# Side-chain replacements in a minibinder against bacterial lactoylglutathione lyase

The site on bacterial lactoylglutathione lyase posed a problem of mixed chemistry. Leucine and isoleucine side chains lay among amides, exposed backbone groups and an adjacent lysine and aspartate. A binder had to cover the nonpolar surface while compensating nearby polar groups for the water it displaced.

Target sequence: MRILHTMLRVGDLDKSIDFYVNRLGMNLLRKKDYPHGKFTLAFVGYGSEKENAAIELTYNWDKKSKDYELGDKFGHIAIGVKDIHLICQGLENNGCKVTTKPKMMKNSKTVLAFVEDPDGYKIELIERD

Starting minibinder, 91 residues: SRAEMRKMMKKIFKMMMKLKKEAKEGKLTREGLKEILRAMIKLAEAMKGEKAKAVKREVEAVLKSGKGSKEEILKKANDLLNKLLQVLQNQ

Structure prediction before any mutation:
Amino acid sequence: MRILHTMLRVGDLDKSIDFYVNRLGMNLLRKKDYPHGKFTLAFVGYGSEKENAAIELTYNWDKKSKDYELGDKFGHIAIGVKDIHLICQGLENNGCKVTTKPKMMKNSKTVLAFVEDPDGYKIELIERD
Amino acid sequence: SRAEMRKMMKKIFKMMMKLKKEAKEGKLTREGLKEILRAMIKLAEAMKGEKAKAVKREVEAVLKSGKGSKEEILKKANDLLNKLLQVLQNQ
């Protein structure tokens, strides 16, 4: 058993693809329109869906980000990165929201940060070698 | 070394932030754009692999052509800098 994907409802699919692909270095794996349901699916990730989990971006054609409730039960998705200070600087340089700047955990050598995607979904960045 | 590439990247980010501020103030110059493009070429030369070489060629093409407005060149430079950051992730 493995996680195939995590699905996020998004208000602006092009902005979400730009964030995950161009800011976080994912690939656009597939994208398809479903006119019967009036939605588009895009899958982003770092490798083949055959072996790696993906993020499924769901764009409902008649909805904006403001039409969704984020809530407080869902936490975040975590992404392992190298050079976490550079990644966060790159995100800030492109107008992305870094909600927690890179910091060392009190009882760990782990450095982490938090950022938001275009819809306010929380992304944890964890520095990994 | 990776440490040298990090230092070069940090410097280029500072240059990019300065150019974006100058663009907002109507002070963006083609010389400032050429300066950051040359710095990006040096960074790409310090990197390994075909992806780094491909980004280097794209930066050289922008520098050589000079085509487009200063704002269009700044956007291209920013997009190429983000590609270099992703190449550094995979070094």
């Amino acid at each position: 058993m493995r996680i195939l994907h995590t699905m996020l409802r998004v208000g602006d699919l092009d902005k979400s693809i730009d964030f995950y692909v161009n800011r976080l270095g994912m690939n656009l794996l597939r994208k398809k329109d479903y006119p019967h349901g009036k939605f588009t699916l895009a899958f982003v990730g770092y490798g083949s869906e055959k072996e790696n989990a993906a993020i499924e971006l769901t764009y409902n054609w008649d909805k904006k980000s403001k039409d969704y409730e984020l809530g407080d039960k869902f936490g975040h998705i975590a992404i392992g990165v190298k050079d976490i200070h550079l990644i966060c600087q790159g995100l800030e340089n492109n107008g992305c929201k870094v909600t927690t700047k890179p910091k060392m955990m009190k009882n760990s050598k782990t450095v982490l940060a938090f950022v938001e995607d275009p819809d306010g979904y929380k992304i944890e960045l964890i520095e990994r070698d | 070394s990776r440490a040298e590439m990090r230092k070069m990247m940090k410097k280029i980010f500072k240059m990019m932030m300065k150019l974006k501020k100058e663009a907002k103030e109507g002070k963006l110059t083609r010389e400032g754009l050429k300066e950051i493009l040359r710095a990006m070429i040096k960074l790409a030369e310090a990197m390994k692999g075909e992806k780094a070489k491909a980004v280097k060629r794209e930066v050289e093409a922008v520098l050589k052509s000079g085509k487009g407005s200063k704002e269009e060149i700044l956007k291209k430079a920013n997009d190429l800098l983000n590609k270099l950051l992703q190449v550094l992730q995979n070094q």

All structures and binding outcomes described here were computed, and none was measured.

The starting binder engaged the target through helices 1 and 4. On helix 1, Arg2 and Arg6 formed salt bridges with target Asp83, while Arg6, Met9, Lys10 and Phe13 lay against target Leu86. On helix 4, Leu85 covered target Leu86 and Ile87, flanked by hydrogen-bonding amides. Each candidate was made from, and compared with, the best design at that point, called the incumbent. All replacements were in the binder.

## R2Y+M9E

Predicted affinity was far lower with this helix 1 pair. Binder Arg2 had paired with target Asp83, and binder Met9 had rested on target Leu86. The candidate could not be placed reliably, so its contacts were unknown. A carboxylate beside leucine would plausibly be costly to desolvate, but the effects of the two replacements were not separated.

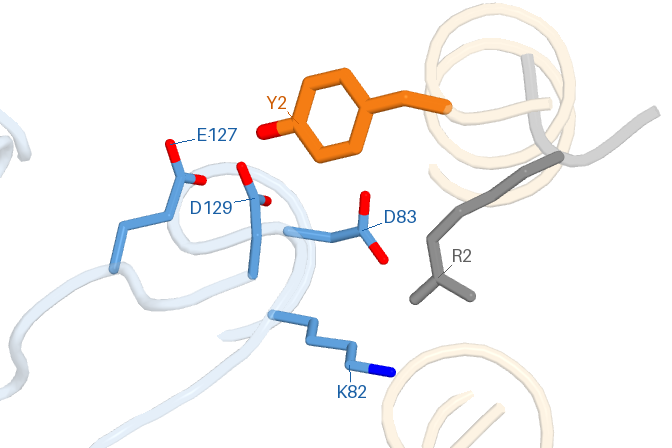
R2Y laid onto the incumbent's pose, with the old side chain gray, the new one orange, and target Lys82, Asp83, Glu127 and Asp129 blue. Each close-up shows one of several predicted models, with close polar atoms joined by dashes; the text counts only contacts that most of the models share.

## F13H+N78L+D79N

This candidate ranked far lower. Binder Phe13 had covered target Leu86, Gln89 and Gly90, binder Asn78 had hydrogen-bonded to target Asn93 and Asn94, and binder Asp79 had grazed target Arg23. Histidine offers less nonpolar surface than phenylalanine, and a leucine side chain cannot hydrogen-bond. Either might have mattered, but no dependable pose emerged.

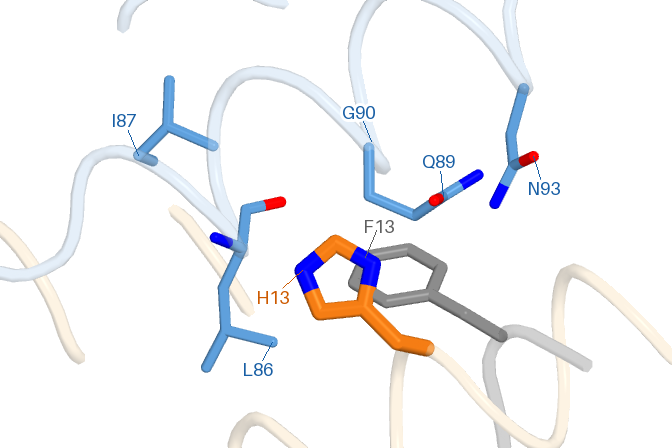
F13H beside target Leu86, Ile87, Gln89, Gly90 and Asn93.

## R2Y+M17K+Q86N

Together these replacements were predicted to be harmless but no improvement, and the incumbent stayed. Binder Tyr2 exchanged the salt bridge with target Asp83 for a hydrogen bond, and binder Lys17 lost methionine's faint contact with target Asn93. The shorter binder Asn86 still met target Gly25 but lost glutamine's bond to the backbone of target Arg23. A new bond from binder Gln89 to the backbone of target Asp83 may have offset the losses.

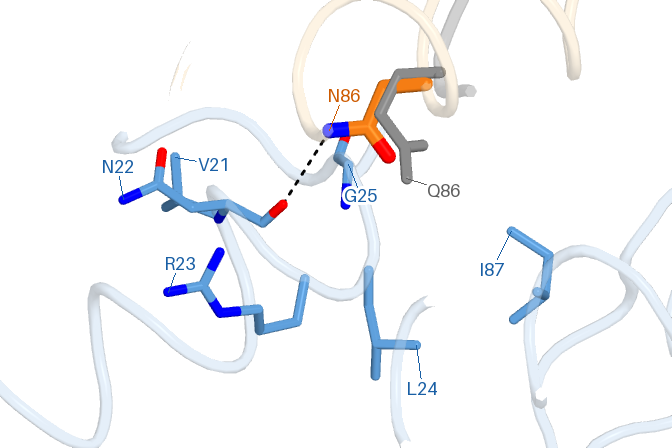
Q86N with target residues Val21 through Gly25 and Ile87.

## R2K

The predicted effect was negative. Binder Arg2 had leaned on target Lys82 and formed a salt bridge with target Asp83, whereas lysine held no lasting contact. Positive charge alone therefore seemed insufficient here, perhaps because lysine lacks the reach and hydrogen-bonding geometry of arginine.

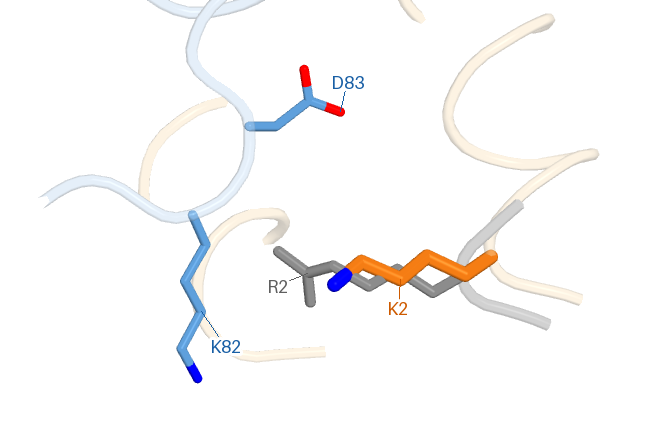
R2K near target Lys82 and Asp83.

## R6K+N78L+L85K

This combination was predicted to be very harmful. The binder adopted a different pose, in which none of the new side chains steadily touched the target. Binder Arg6 had engaged target Asp83, binder Asn78 had bonded to target Asn93 and Asn94, and binder Leu85 had covered target Leu86 and Ile87. Putting a charge over that nonpolar pair was a plausible cause, though not an isolated one.

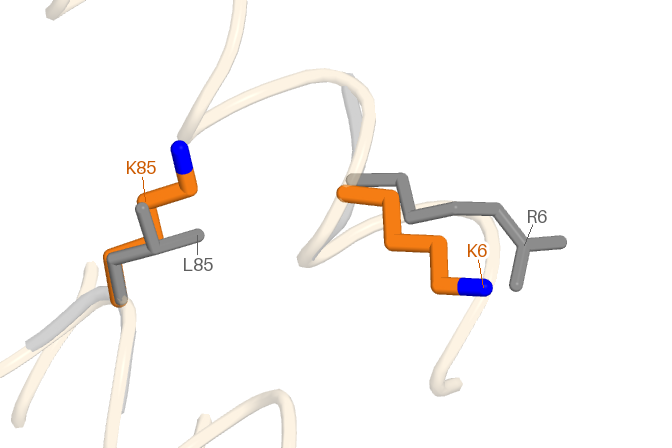
R6K and L85K, with the old binder laid onto the new pose and no target residue near enough to draw.

## Q89F

Phenylalanine at this helix 4 position ranked lower. Binder Gln89 had hydrogen-bonded to the backbone of target Lys82 and lain against target Lys82 and Ile87. The ring kept the latter contact but otherwise met target Arg23, Leu24 and Gly25. Elsewhere, binder Arg2 lost its salt bridge and binder Leu85 parted from target Ile87. The new packing apparently did not repay these losses.

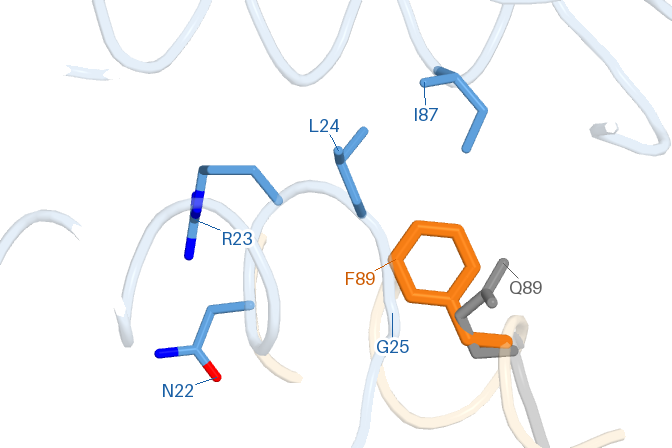
Q89F, with the old binder laid onto the new pose, beside target Asn22 through Gly25 and Ile87.

## R2E+F13Y+K14A

Predicted affinity fell sharply. Binder Glu2 formed a salt bridge with target Lys82 in place of arginine's with target Asp83. Binder Tyr13 kept contact with target Gln89 and Gly90 but exchanged target Leu86 for Asn93, while binder position 14 only brushed target Gln89 before and after. Leaving the aspartate or uncovering the leucine could have contributed, and the new ion pair did not rescue the combination.

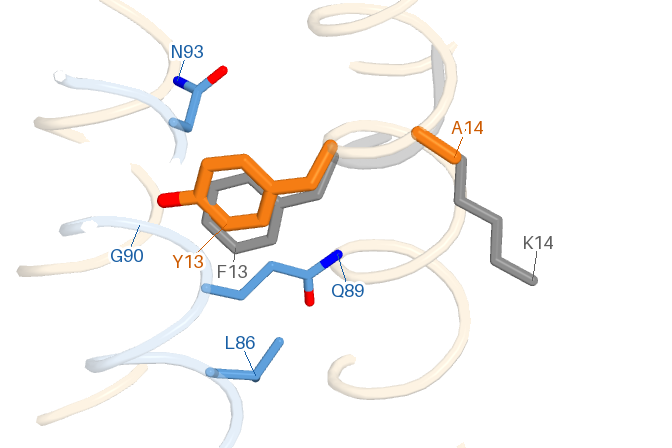
F13Y and K14A with target Leu86, Gln89, Gly90 and Asn93.

## I36V+Q86F+Q89N

This candidate ranked higher and became the incumbent. Binder Gln86 had touched target Gly25 and bonded to the backbone of target Arg23; phenylalanine instead spread across target Asn22, Arg23, Leu24, Gly25 and Ile87. Binder Asn89 retained glutamine's packing and its bond to the backbone of target Lys82, and added a bond to the backbone of target Asp83. Binder position 36, on helix 2, stayed out of contact.

Glycine leaves the neighbouring backbone accessible to a flat ring. Unlike Q89F, this arrangement put a ring on that surface while keeping an amide for the target's loop, which may explain the gain, although no replacement could be credited individually.

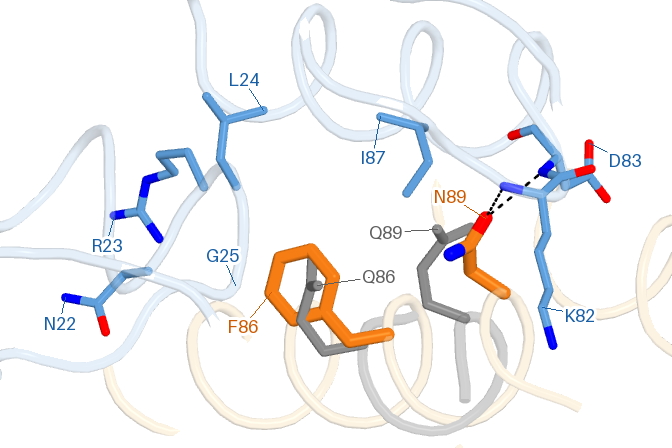
Q86F and Q89N with target Asn22 through Gly25, Lys82, Asp83 and Ile87.

## R6E+K10I

The pair had a strongly negative predicted effect. Binder Arg6 had formed a salt bridge with target Asp83, and glutamate brought a like charge close to that carboxylate. Binder Lys10 had contacted target Gln89, whereas isoleucine met target Leu86, as did the glutamate. Repulsion was a reasonable explanation, but a cost from the isoleucine could not be excluded.

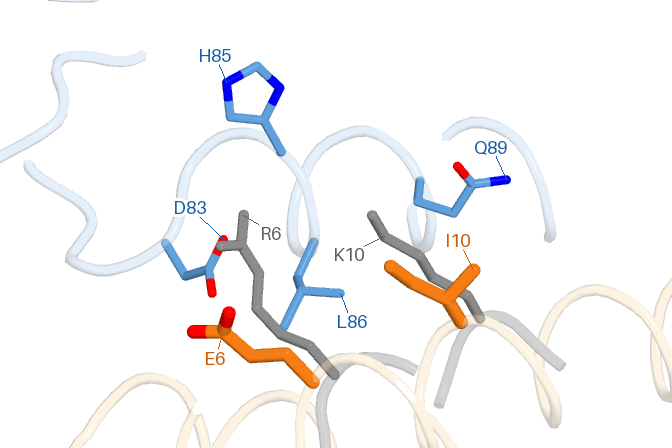
R6E and K10I beside target Asp83, His85, Leu86 and Gln89.

## N82Y+L88R

These helix 4 replacements ranked far lower. Binder Tyr82 kept a hydrogen bond to target Asn94 and gained one to the backbone of target Gly90, but lost asparagine's bond to the backbone of target Asn22. Binder Arg88 gave up leucine's contact with target Leu86 for a salt bridge with target Asp83. The new contacts looked reasonable and did not readily explain so large a decline.

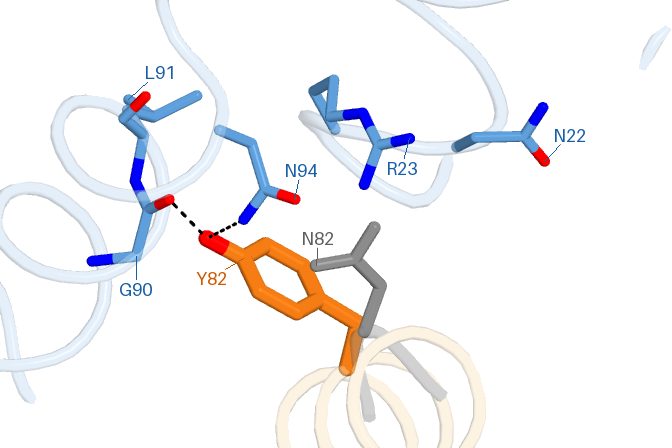
N82Y among target Asn22, Arg23, Gly90, Leu91 and Asn94.

## R2M

Methionine was predicted to be harmful. In this incumbent, binder Arg2 only grazed target Asp83, and methionine made no persistent contact. Binder Arg6 also lost its packing against that aspartate, and the backbone of binder Asn90 lost a bond to target Lys82. As with R2K, the result suggested some value in a side chain that reached the aspartate.

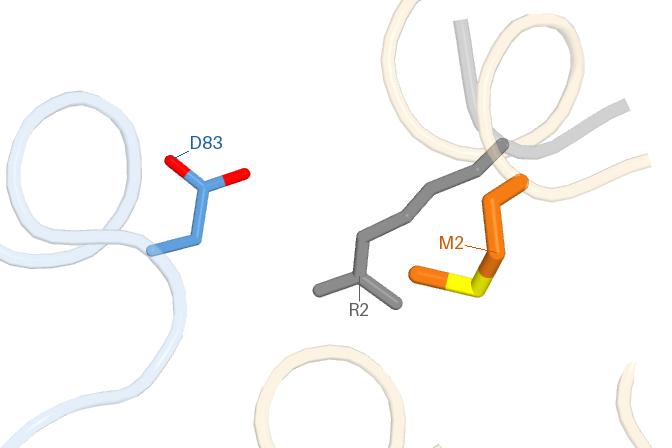
R2M with target Asp83.

## R6M

Predicted affinity was essentially unchanged, and the incumbent was retained. Binder Met6 lost arginine's salt bridge but still lay against target Asp83 and also reached target Leu86. The ion pair thus appeared dispensable when nonpolar packing replaced it, so its loss alone probably did not account for the R6E+K10I result.

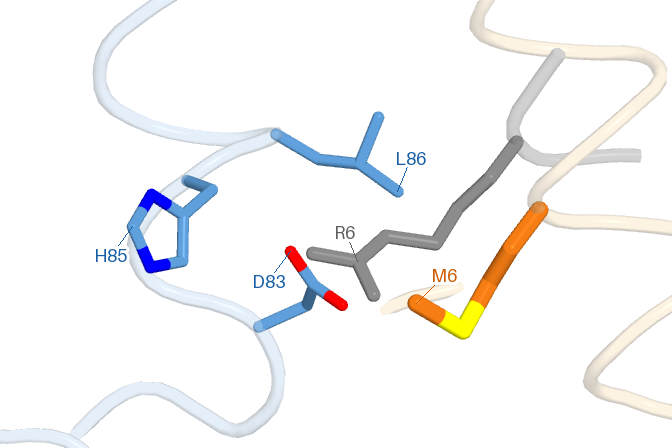
R6M beside target Asp83, His85 and Leu86.

## F13E+N90A

The candidate ranked below the incumbent. Binder Phe13 had covered target Gln89, Gly90 and Asn93, a helical surface that glutamate only skimmed. Binder position 90 lost its backbone hydrogen bond to target Lys82. Although never replaced alone, phenylalanine seemed to suit this surface, since all the candidates with a more polar substitute ranked lower.

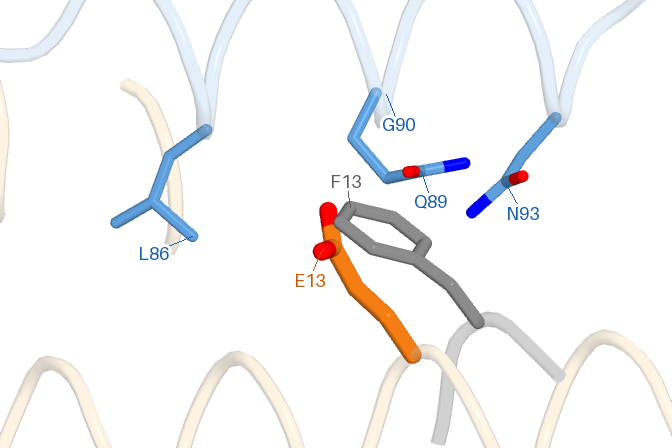
F13E facing target Leu86, Gln89, Gly90 and Asn93.

## K51E

This charge reversal was predicted to be helpful and was carried forward. Binder position 51, on helix 3, had no stable target contact with either side chain. Elsewhere, binder Arg6 and Lys10 gained contact with target Leu86 while binder Leu88 lost it, and binder Phe13 and Asn78 parted from target Asn93. These shifts did not clearly explain the gain, which may have reflected the charge balance of a lysine-rich binder.

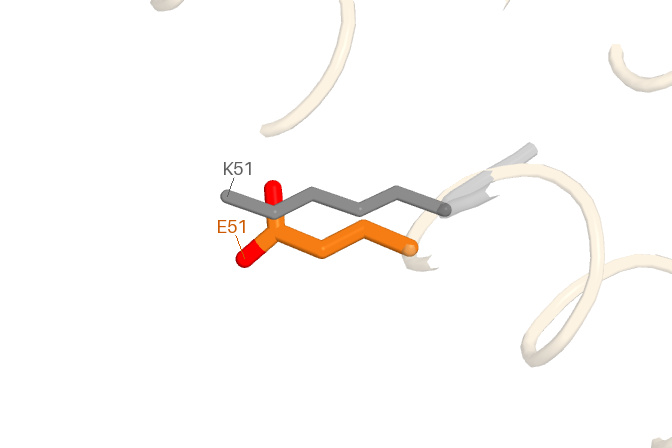
K51E, with no target residue close enough to be drawn.

## L85F

Predicted affinity was much lower. Binder Leu85 had sat against target Leu86 and Ile87 in the middle of the interface, and with phenylalanine no trustworthy pose was found. Because both residues are nonpolar, the result suggested that size and shape mattered here, the larger, rigid ring perhaps holding the helices apart.

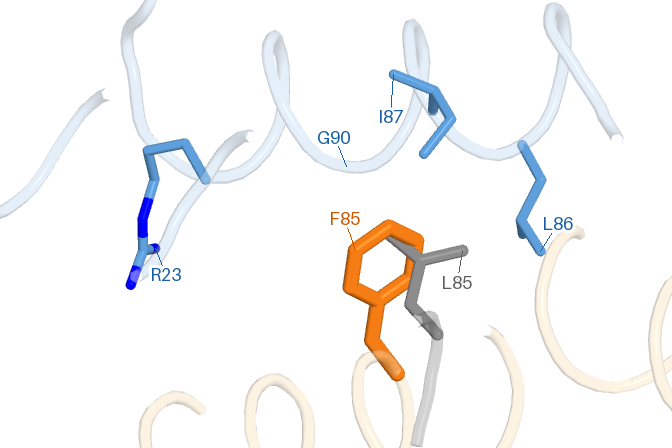
L85F with target Arg23, Leu86, Ile87 and Gly90.

## R2Y+K14E

The predicted effect was positive, and this candidate became the incumbent. Binder Arg2 had made only glancing contact with target Lys82 and Asp83, whereas tyrosine rested against the aspartate and hydrogen-bonded to it. Binder position 14 had no lasting target contact before or after.

A phenolic hydroxyl is a good donor to a carboxylate, and both replacements reduced the binder's positive charge. Either feature might have helped. R2Y had earlier appeared in one much poorer and one neutral combination, so its own contribution remained uncertain.

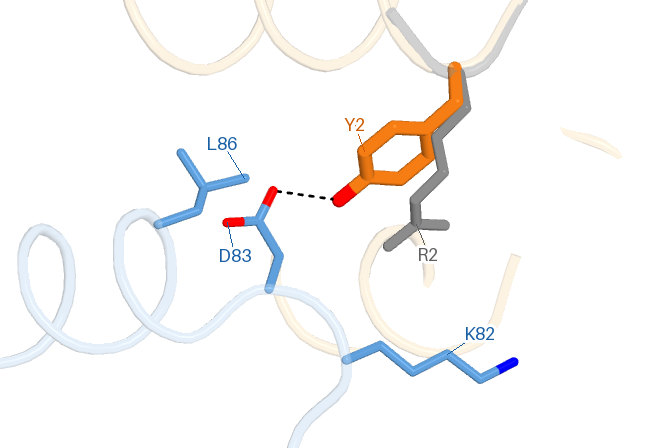
R2Y beside target Lys82, Asp83 and Leu86.

## F86A

Truncation to alanine ranked lower. Binder Phe86 had spanned target Asn22 through Gly25 and Ile87, while the remaining methyl group scarcely reached target Gly25. This single replacement supported the inference that the ring's broad packing contributed to predicted affinity.

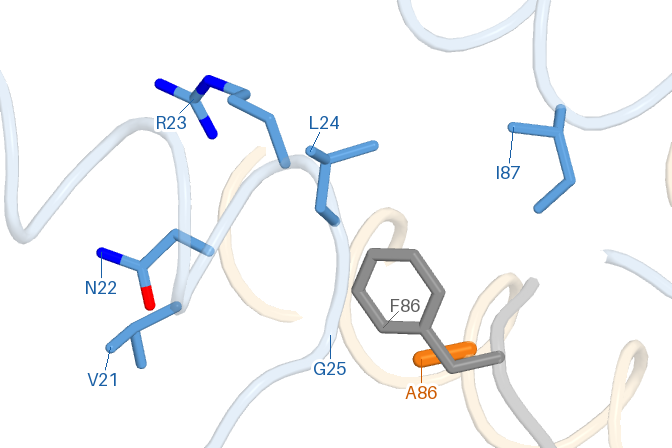
F86A with target Val21 through Gly25 and Ile87.

## L85R

Arginine was predicted to be severely harmful. It replaced the binder leucine that covered target Leu86 and Ile87, and the complex could not be modelled with confidence. Burying a charge there would probably be costly. Taken with L85F and the combination containing L85K, this pointed to a position suited to a compact aliphatic side chain.

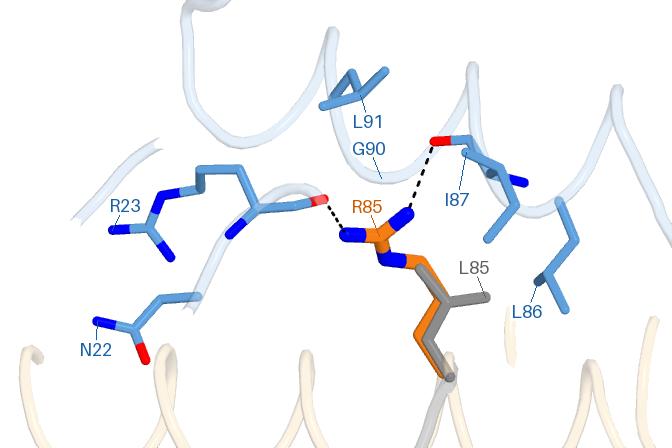
L85R with target Asn22, Arg23, Leu86, Ile87, Gly90 and Leu91.

## The final design and what the predictions favored

The best design carried R2Y+K14E+I36V+K51E+Q86F+Q89N. It ranked far higher than the starting binder, and its interface was predicted with confidence.

Final sequence: SYAEMRKMMKKIFEMMMKLKKEAKEGKLTREGLKEVLRAMIKLAEAMKGEEAKAVKREVEAVLKSGKGSKEEILKKANDLLNKLLFVLNNQ

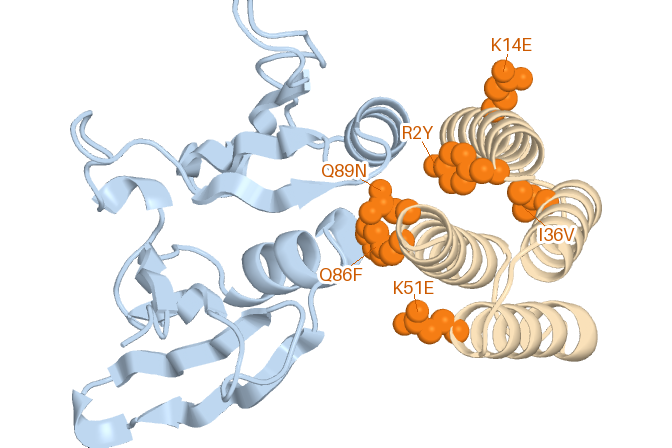
The whole final complex, with the target pale blue, the binder pale orange and the side chains that differ from the start as orange spheres.

The predictions favored a nonpolar core over target Leu86 and Ile87. Binder Leu85 covered both, with binder Met9, Phe13 and Leu88 gathered around the target leucine. Beside this core, they favored a ring at binder position 86 against target Asn22 through Gly25, and an amide at binder position 89 for the backbone of target Lys82 and Asp83.

At the rim, binder Asn78 and Asn82 hydrogen-bonded to target Asn94, though neither was tested alone. Binder position 2 did best with tyrosine or arginine, which could reach target Asp83, and binder position 6 accepted arginine or methionine. Glutamate at binder position 51 was favored without any steady target contact.

The predictions argued against charge or aromatic bulk at binder position 85, alanine at 86, a ring at 89, and lysine or methionine at 2. Less securely, because the evidence came from combinations, they disfavored acids at binder positions 2, 6 and 9 and polar substitutes for binder Phe13.